The target is a DUF302 domain-containing protein from Haliscomenobacter.

Target sequence: MLKLFMCLLSVVLLGNKSCNSGALGDFVNLLKTSDKVELFVVEAFPTAAQEQTLDATYVADYKVSEFIPTDPAEATALTFAAVDVKNFDLINVKNCPFMAKYALRFSKGKDRVTMVISPAACGKARMIFASGAKEKNLELTPENSLEAAIQKIVSKQAIVK

Starting minibinder sequence: NFFPNYSPEIQELLEEHREFLKEQGYSDEDFEEFVREVQPAGSDDPDDIRFMFLLFVADKRQQ

All structures and binding outcomes described here are computed, not measured.

The first candidate carries L55K and A58H, and with them the binder is expected to bind far less tightly. In the starting design, Leu55 on the binder's third helix rests against the target's Leu24, Phe27, Lys136 and Leu138, while Ala58 only grazes target Asn137 and Leu138. The variant cannot be placed reliably on the target. A plausible cause is that lysine brings a positive charge into a greasy patch beside another lysine, though the bulky histidine may contribute.

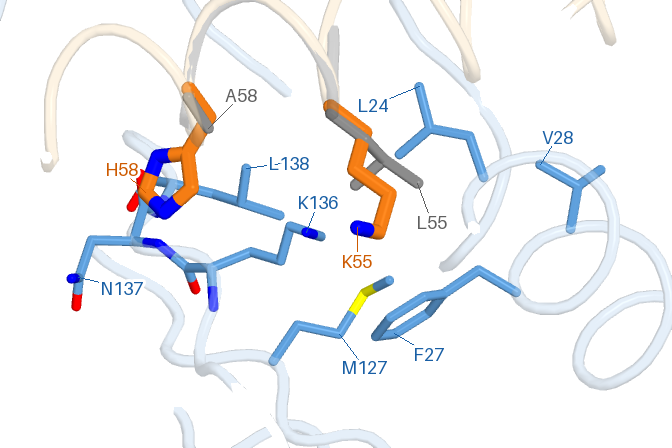
L55K and A58H are overlaid on the earlier pose near target Leu24, Phe27, Lys136 and Leu138, with old side chains gray, new ones orange and target residues blue. In every panel, a dashed line is a polar contact in that particular model; a bond that most other predictions lack is treated as absent in the text.

The next candidate, again made from the starting design, combines E37R, D48L and R50Q, which are predicted to be very harmful to binding. Glu37 on the binder's second helix hydrogen-bonds to the backbone of target Ala23 and Leu24, and binder Asp48 forms a salt bridge with target Lys32. Their replacements keep some packing but lose these polar links, which probably matters. Gln50 touches target Val85 just as the arginine does.

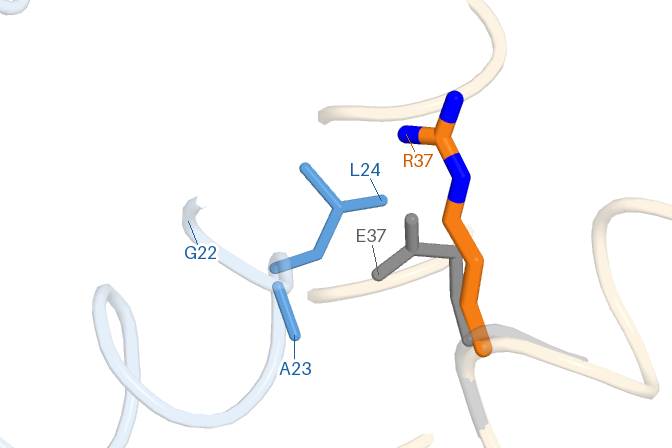
E37R is shown beside target Gly22, Ala23 and Leu24.

The likely effect of F20L, R50E, F53Y and Q62I is that predicted binding gets much weaker. The binder's Phe20, on the first helix, and Phe53, on the third, both lean on target Leu90, and neither replacement holds a steady contact. Glu50 hardly reaches target Val85, and Ile62 drops a hydrogen bond to the backbone of target Glu135. New hydrogen bonds appear elsewhere, but apparently cannot make up for the lost packing.

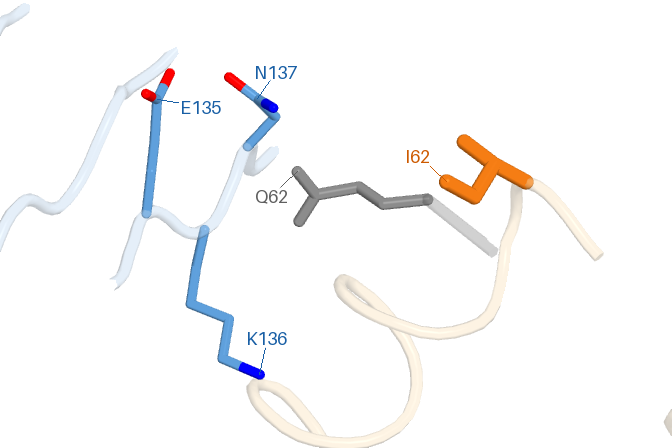
Q62I is shown with target Glu135, Lys136 and Asn137.

With A41M, F51Y, L54N and D59F, the binder is expected to hold the target far less tightly. Binder Phe51 normally sits among the target's Val28, Leu31, Val83, Val85, Phe88 and Met127, and Leu54 meets target Phe88, Leu90 and Leu138. No dependable complex emerges for the variant. Burying a hydroxyl and an amide among such nonpolar residues is probably costly, and Phe59 cannot reproduce the salt bridge from Asp59 to target Lys136.

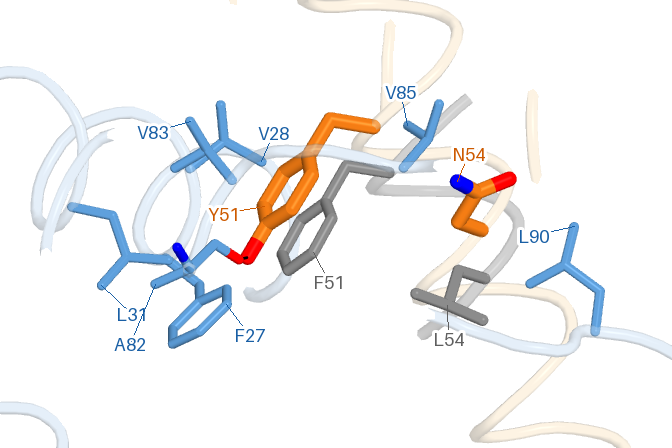
F51Y and L54N are shown with target Val28, Leu31, Val83, Val85 and Leu90.

The pair F51M and Q62S is predicted to benefit binding, and this candidate becomes the best design so far. Met51 keeps the contacts with target Val28, Val83, Val85 and Phe88 but gives up Leu31 and Met127, and Ser62 loses the bond to target Glu135. Nearby, binder Met52 gains contact with target Gly25, and Leu54 with target Val85. A flexible methionine may let the helix settle better than a rigid ring does, but neither mutation is tested alone. Both are carried forward.

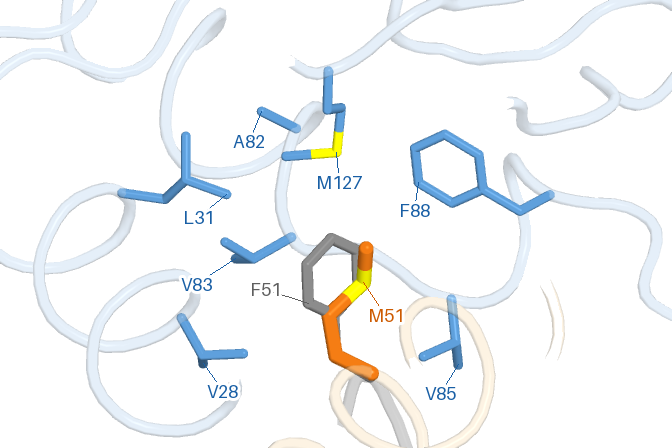
F51M is shown among target Val28, Leu31, Val83, Val85, Phe88 and Met127.

Adding E37R, A41R and D59M is expected to make binding much weaker. These mutations remove the carboxylates that engage the target's Ala23 and Leu24 backbone and its Lys136 side chain. They also put a long arginine where the small Ala41 skims target Gly25. The variant has no trustworthy bound position, so lost polar anchors and crowding are only possible explanations.

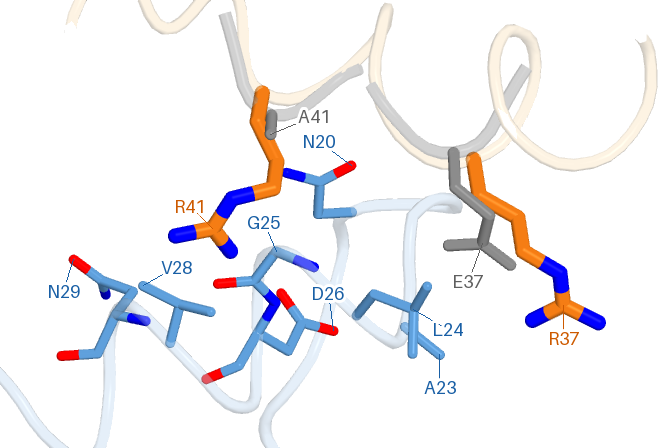
E37R and A41R are overlaid on the earlier pose near target Ala23, Leu24 and Gly25.

With F20M and A58L, binding is expected to be far looser. Binder Phe20 covers target Leu90, while Ala58 lies just at the edge of target Lys136, Asn137 and Leu138. The modelling does not settle on a complex for this candidate. There may be little room for leucine at position 58, and methionine may be a poor substitute for the broad ring at position 20.

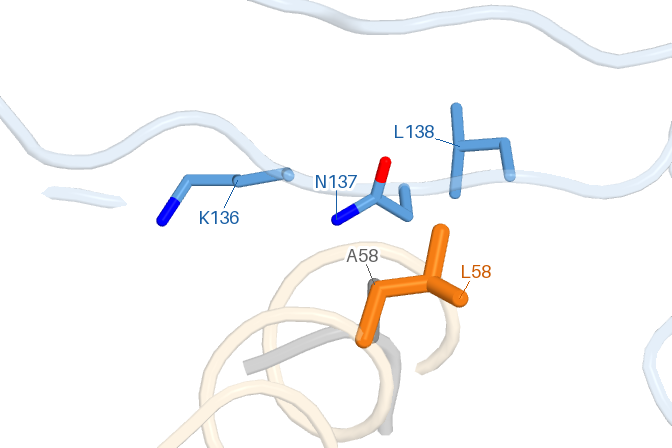
A58L is overlaid on the earlier pose beside target Lys136, Asn137 and Leu138.

Together, F53M and R61K are predicted to harm binding greatly. In the best design so far, both positions engage target Leu90: Phe53 lies against it and Arg61 hydrogen-bonds to its backbone. The new contacts cannot be read with confidence. Although both swaps look conservative, methionine lacks the flat aromatic face, and lysine offers less reach and fewer hydrogen-bonding directions than arginine, so either could loosen the hold on this target loop.

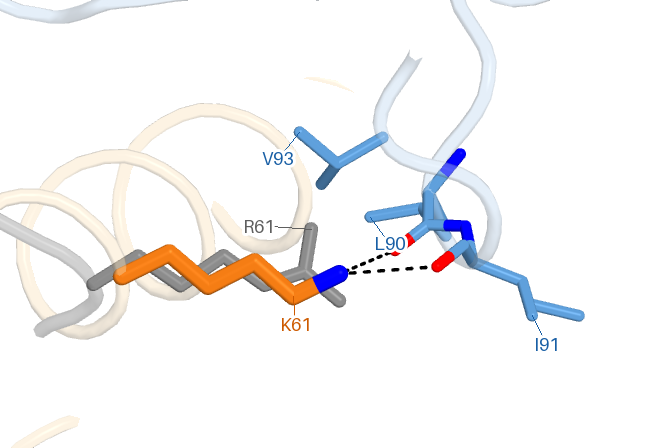
R61K is shown with target Leu90, Ile91 and Val93.

The predicted effect of D47Y and L55K is that binding gets much weaker. Binder Asp47 only brushes target Val85, whereas Leu55 nestles against target Phe27, Met127, Lys136 and Leu138. As in the first candidate, a binder with Lys55 finds no convincing placement. The repeat points toward a need for a nonpolar side chain here, although a second mutation is present each time.

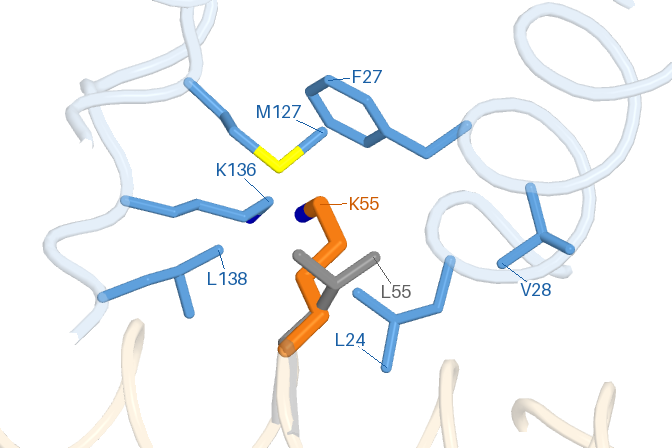
L55K is overlaid on the earlier pose among target Phe27, Met127, Lys136 and Leu138.

With F20Y, A41I, F53E and S62A, the binder is expected to bind much less tightly. Both phenylalanines that cover target Leu90 become more polar, one gaining a hydroxyl and the other giving way to a charge, and isoleucine adds bulk near target Gly25. How the variant would dock is uncertain. Since binder Ser62 has no lasting contact to lose, the other mutations are the likelier causes.

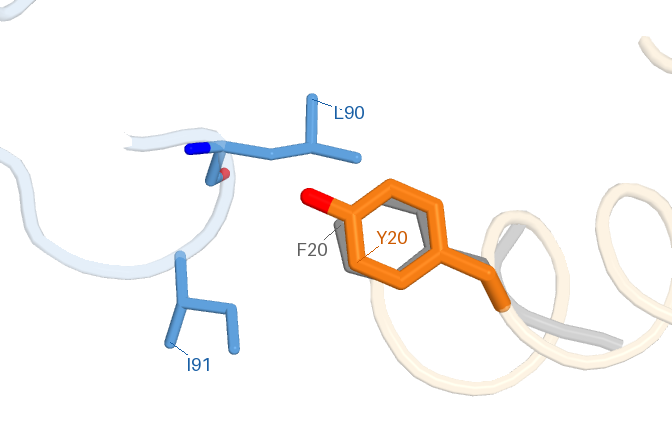
F20Y is overlaid on the earlier pose next to target Leu90 and Ile91.

The combination of F20L, A41H and A58S is computed to be very damaging to binding. Ser58 gains a hydrogen bond to the backbone of target Asn137. However, Leu20 scarcely reaches target Leu90, His41 finds no stable partner, and the unchanged binder Glu37 loses its bonds to target Ala23 and Leu24. A new hydrogen bond seems to be worth little when established contacts slip elsewhere.

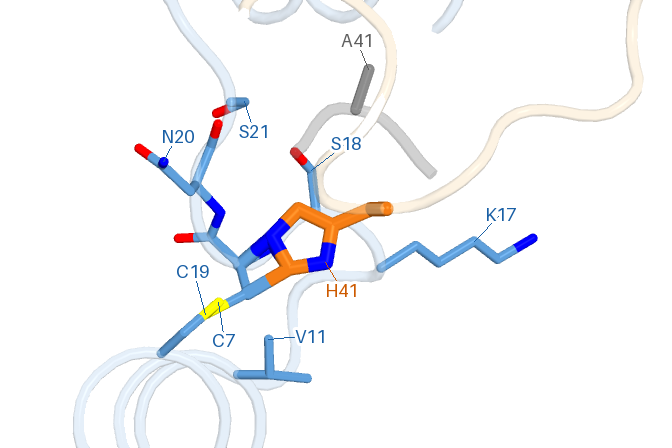
A41H is shown near target Cys19, Asn20 and Ser21, with the old binder overlaid on the new pose.

The likely effect of M51R, M52N, L55T and F56A is a steep drop in predicted binding strength. The original residues form a nonpolar face on the binder's third helix, spanning target Leu24, Phe27, Val28, Val83, Val85 and Phe88. Charged, polar or small side chains replace them, and no reliable bound structure results. Losing that face probably removes much of the gain from shielding greasy surfaces from water.

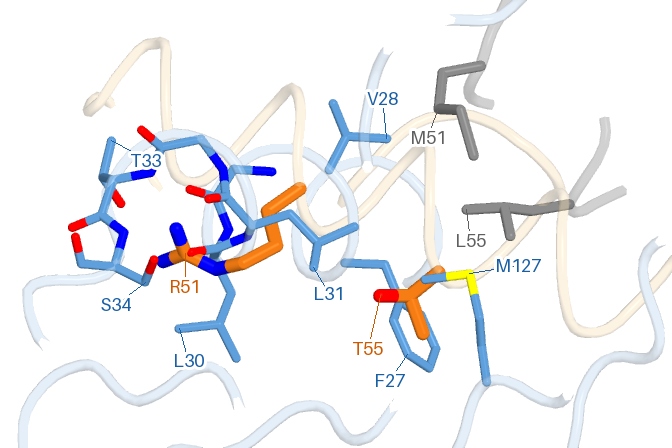
L55T and M51R are overlaid on the earlier pose near target Phe27, Val28, Leu31 and Met127.

With E37A, A41T, R50M and D59E, the binder is expected to bind far more loosely. Met50 still meets target Val85, Thr41 still only skims target Gly25, and Glu59 keeps the salt bridge to target Lys136 while adding one to Lys134. But Ala37 cannot make the glutamate's hydrogen bonds to the target backbone, and the binder shifts position. The loss of that anchor may outweigh the added charge pair.

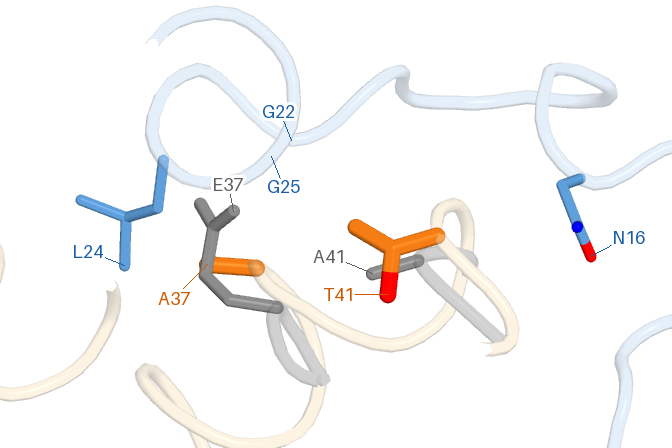
E37A and A41T are shown near target Gly22, Leu24 and Gly25, with the old binder overlaid on the new pose.

The set P4S, E32R, D48T and L54V is predicted to help binding, and all four mutations pass into the best design so far. Binder positions 4 and 32 have no steady contact with the target before or after. Thr48 trades the salt bridge with target Lys32 for a hydrogen bond and picks up target Val28. Val54, smaller than leucine but still nonpolar, keeps target Val85, Phe88 and Leu90. Binder Phe20 now reaches target Ile91, and Arg61 moves its backbone bond from target Leu90 to Asp89. The fit along this loop may be better, though no single mutation can take the credit.

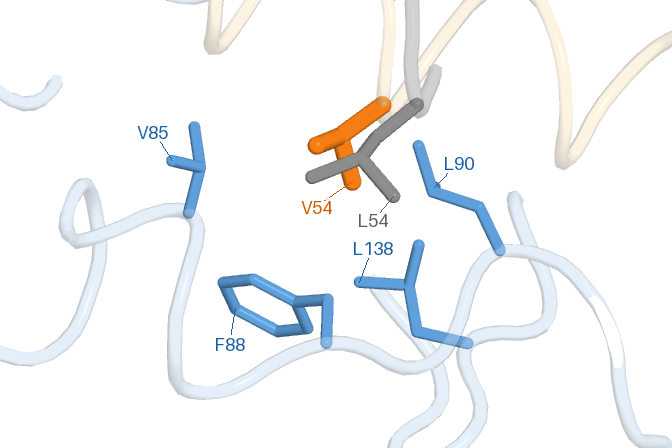
L54V is shown with target Val85, Phe88, Leu90 and Leu138.

The expected effect of P40A, T48D and F56H is that binding gets stronger, making this the best design so far. Ala40 touches target Ser21, where the proline has no steady contact in the preceding design. The restored Asp48 regains its salt bridge with target Lys32 while keeping Val28, and binder Arg61 adds a bond to the backbone of target Asn137. His56 has only a glancing contact with target Leu24, so the phenylalanine's packing there appears dispensable. The three mutations go forward together, their separate effects unknown.

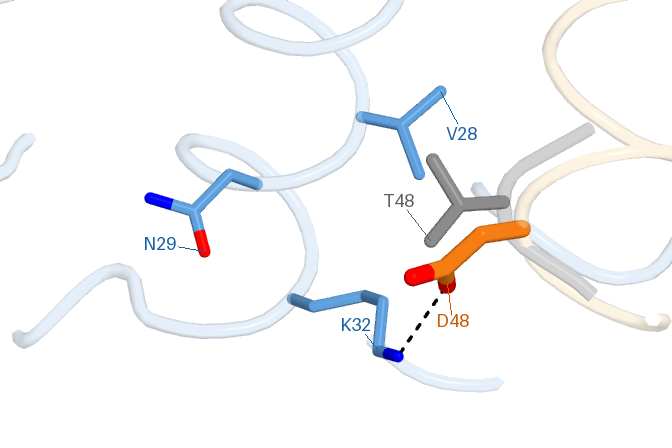
T48D is shown beside target Val28, Asn29 and Lys32.

With R50Q and A58N, the binder is expected to bind far less tightly. Gln50 retains the contact with target Val85, and Asn58 sits more fully against target Asn137 and Leu138 than alanine does, while binder Arg61 loses its bond to Asn137. These modest contact changes do not explain so large a drop.

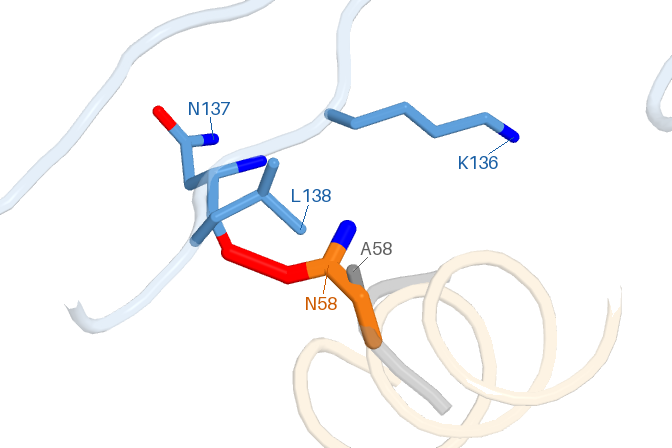
A58N is shown with target Lys136, Asn137 and Leu138.

For binding, E37T and R61N are predicted to be highly detrimental. Binder Glu37 hydrogen-bonds to the backbone of target Gly22, Ala23 and Leu24, at the start of a helix, where exposed NH groups suit a carboxylate. Arg61 bonds to the backbone of target Asp89 and Asn137. Thr37 keeps only packing against target Leu24, and Asn61 merely grazes target Leu90 and Val93. Both replacements are polar, but they seem too short to make the same bonds.

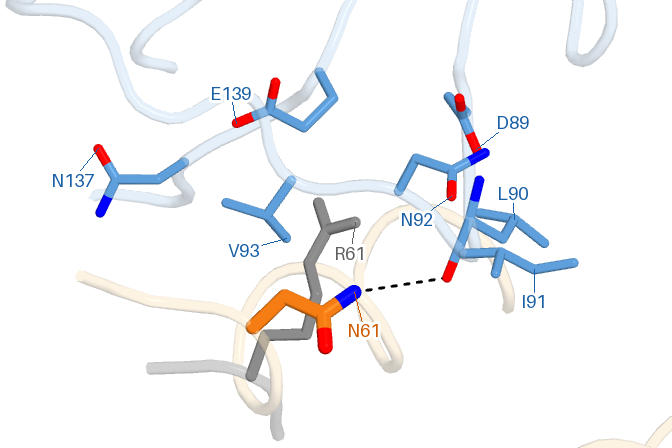
R61N is shown near target Asp89, Leu90, Val93 and Asn137.

Introducing E37R, D45E, M52L and L55R is predicted to weaken binding sharply. Two of the swaps are mild: Glu45 preserves the charge that pairs with target Lys32, and Leu52 stays nonpolar near target Leu24. The variant's placement is unresolved, but the arginines are the stronger suspects. One replaces the binder's hydrogen-bond acceptor at the start of the target helix, and the other puts a charge against target Phe27 and Met127.

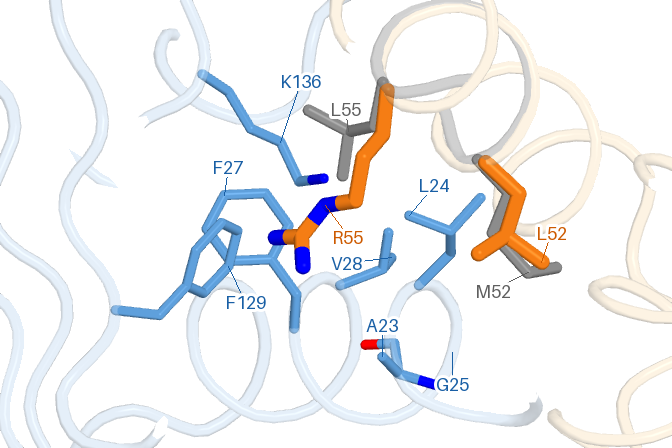
L55R and M52L are overlaid on the earlier pose near target Leu24, Gly25, Phe27 and Lys136.

With D28E, D44T and M51L, the binder is expected to bind about as tightly as before, and the mutations are not kept. Binder positions 28 and 44 make no sustained contact in either form. Leu51 holds target Val28, Val83 and Val85 but lets go of Phe88, and binder Arg61 loses its bond to target Asn137. This pocket appears to accept another aliphatic side chain of similar size.

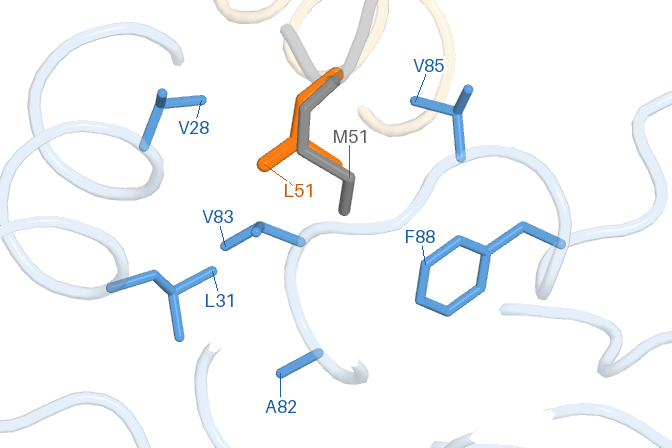
M51L is shown among target Val28, Val83, Val85 and Phe88.

The best design overall carries P4S, E32R, P40A, F51M, L54V, F56H and Q62S, with position 48 back at its original aspartate. It is predicted to bind far better than the starting design.

Final sequence: NFFSNYSPEIQELLEEHREFLKEQGYSDEDFREFVREVQAAGSDDPDDIRMMFVLHVADKRSQ

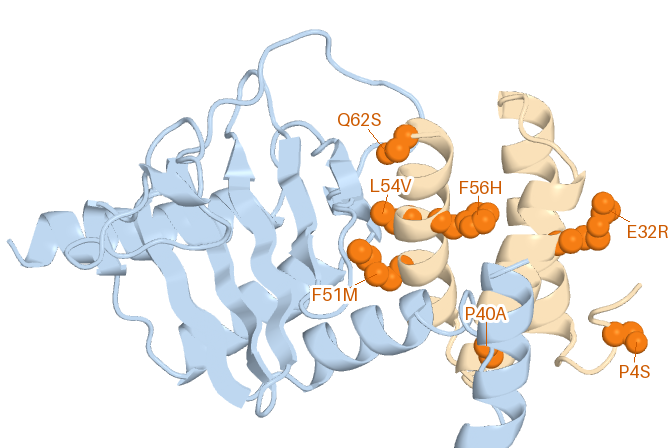
The whole final complex is shown with the target pale blue, the binder pale orange and the side chains that differ from the start as orange spheres.

Against this target, the predictions favor a nonpolar face of moderate bulk on the binder's third helix. That means methionine or leucine at 51 for target Val28, Val83 and Val85, valine at 54 for target Phe88 and Leu90, and leucine at 55 for target Leu24, Phe27 and Met127. Binder Met52 extends this face over target Leu24, while Phe20, Phe53 and Val57 gather around target Leu90.

Around that core, they favor polar side chains with suitable charge and reach. Binder Glu37 caps the target helix beginning at Ala23, Asp45 and Asp48 pair with target Lys32, Asp59 pairs with target Lys136, and Arg61 reaches the target backbone. The best design also has Ala40 against target Ser21 and keeps Arg50 over target Val85.

The predictions disfavor charged or polar groups at binder positions 51, 54 and 55, replacement of Phe20, Glu37, Arg50, Phe53, Asp59 or Arg61, and anything larger than alanine at 41 or 58. Because every candidate changes several residues at once, these preferences are inferred from combinations of mutations.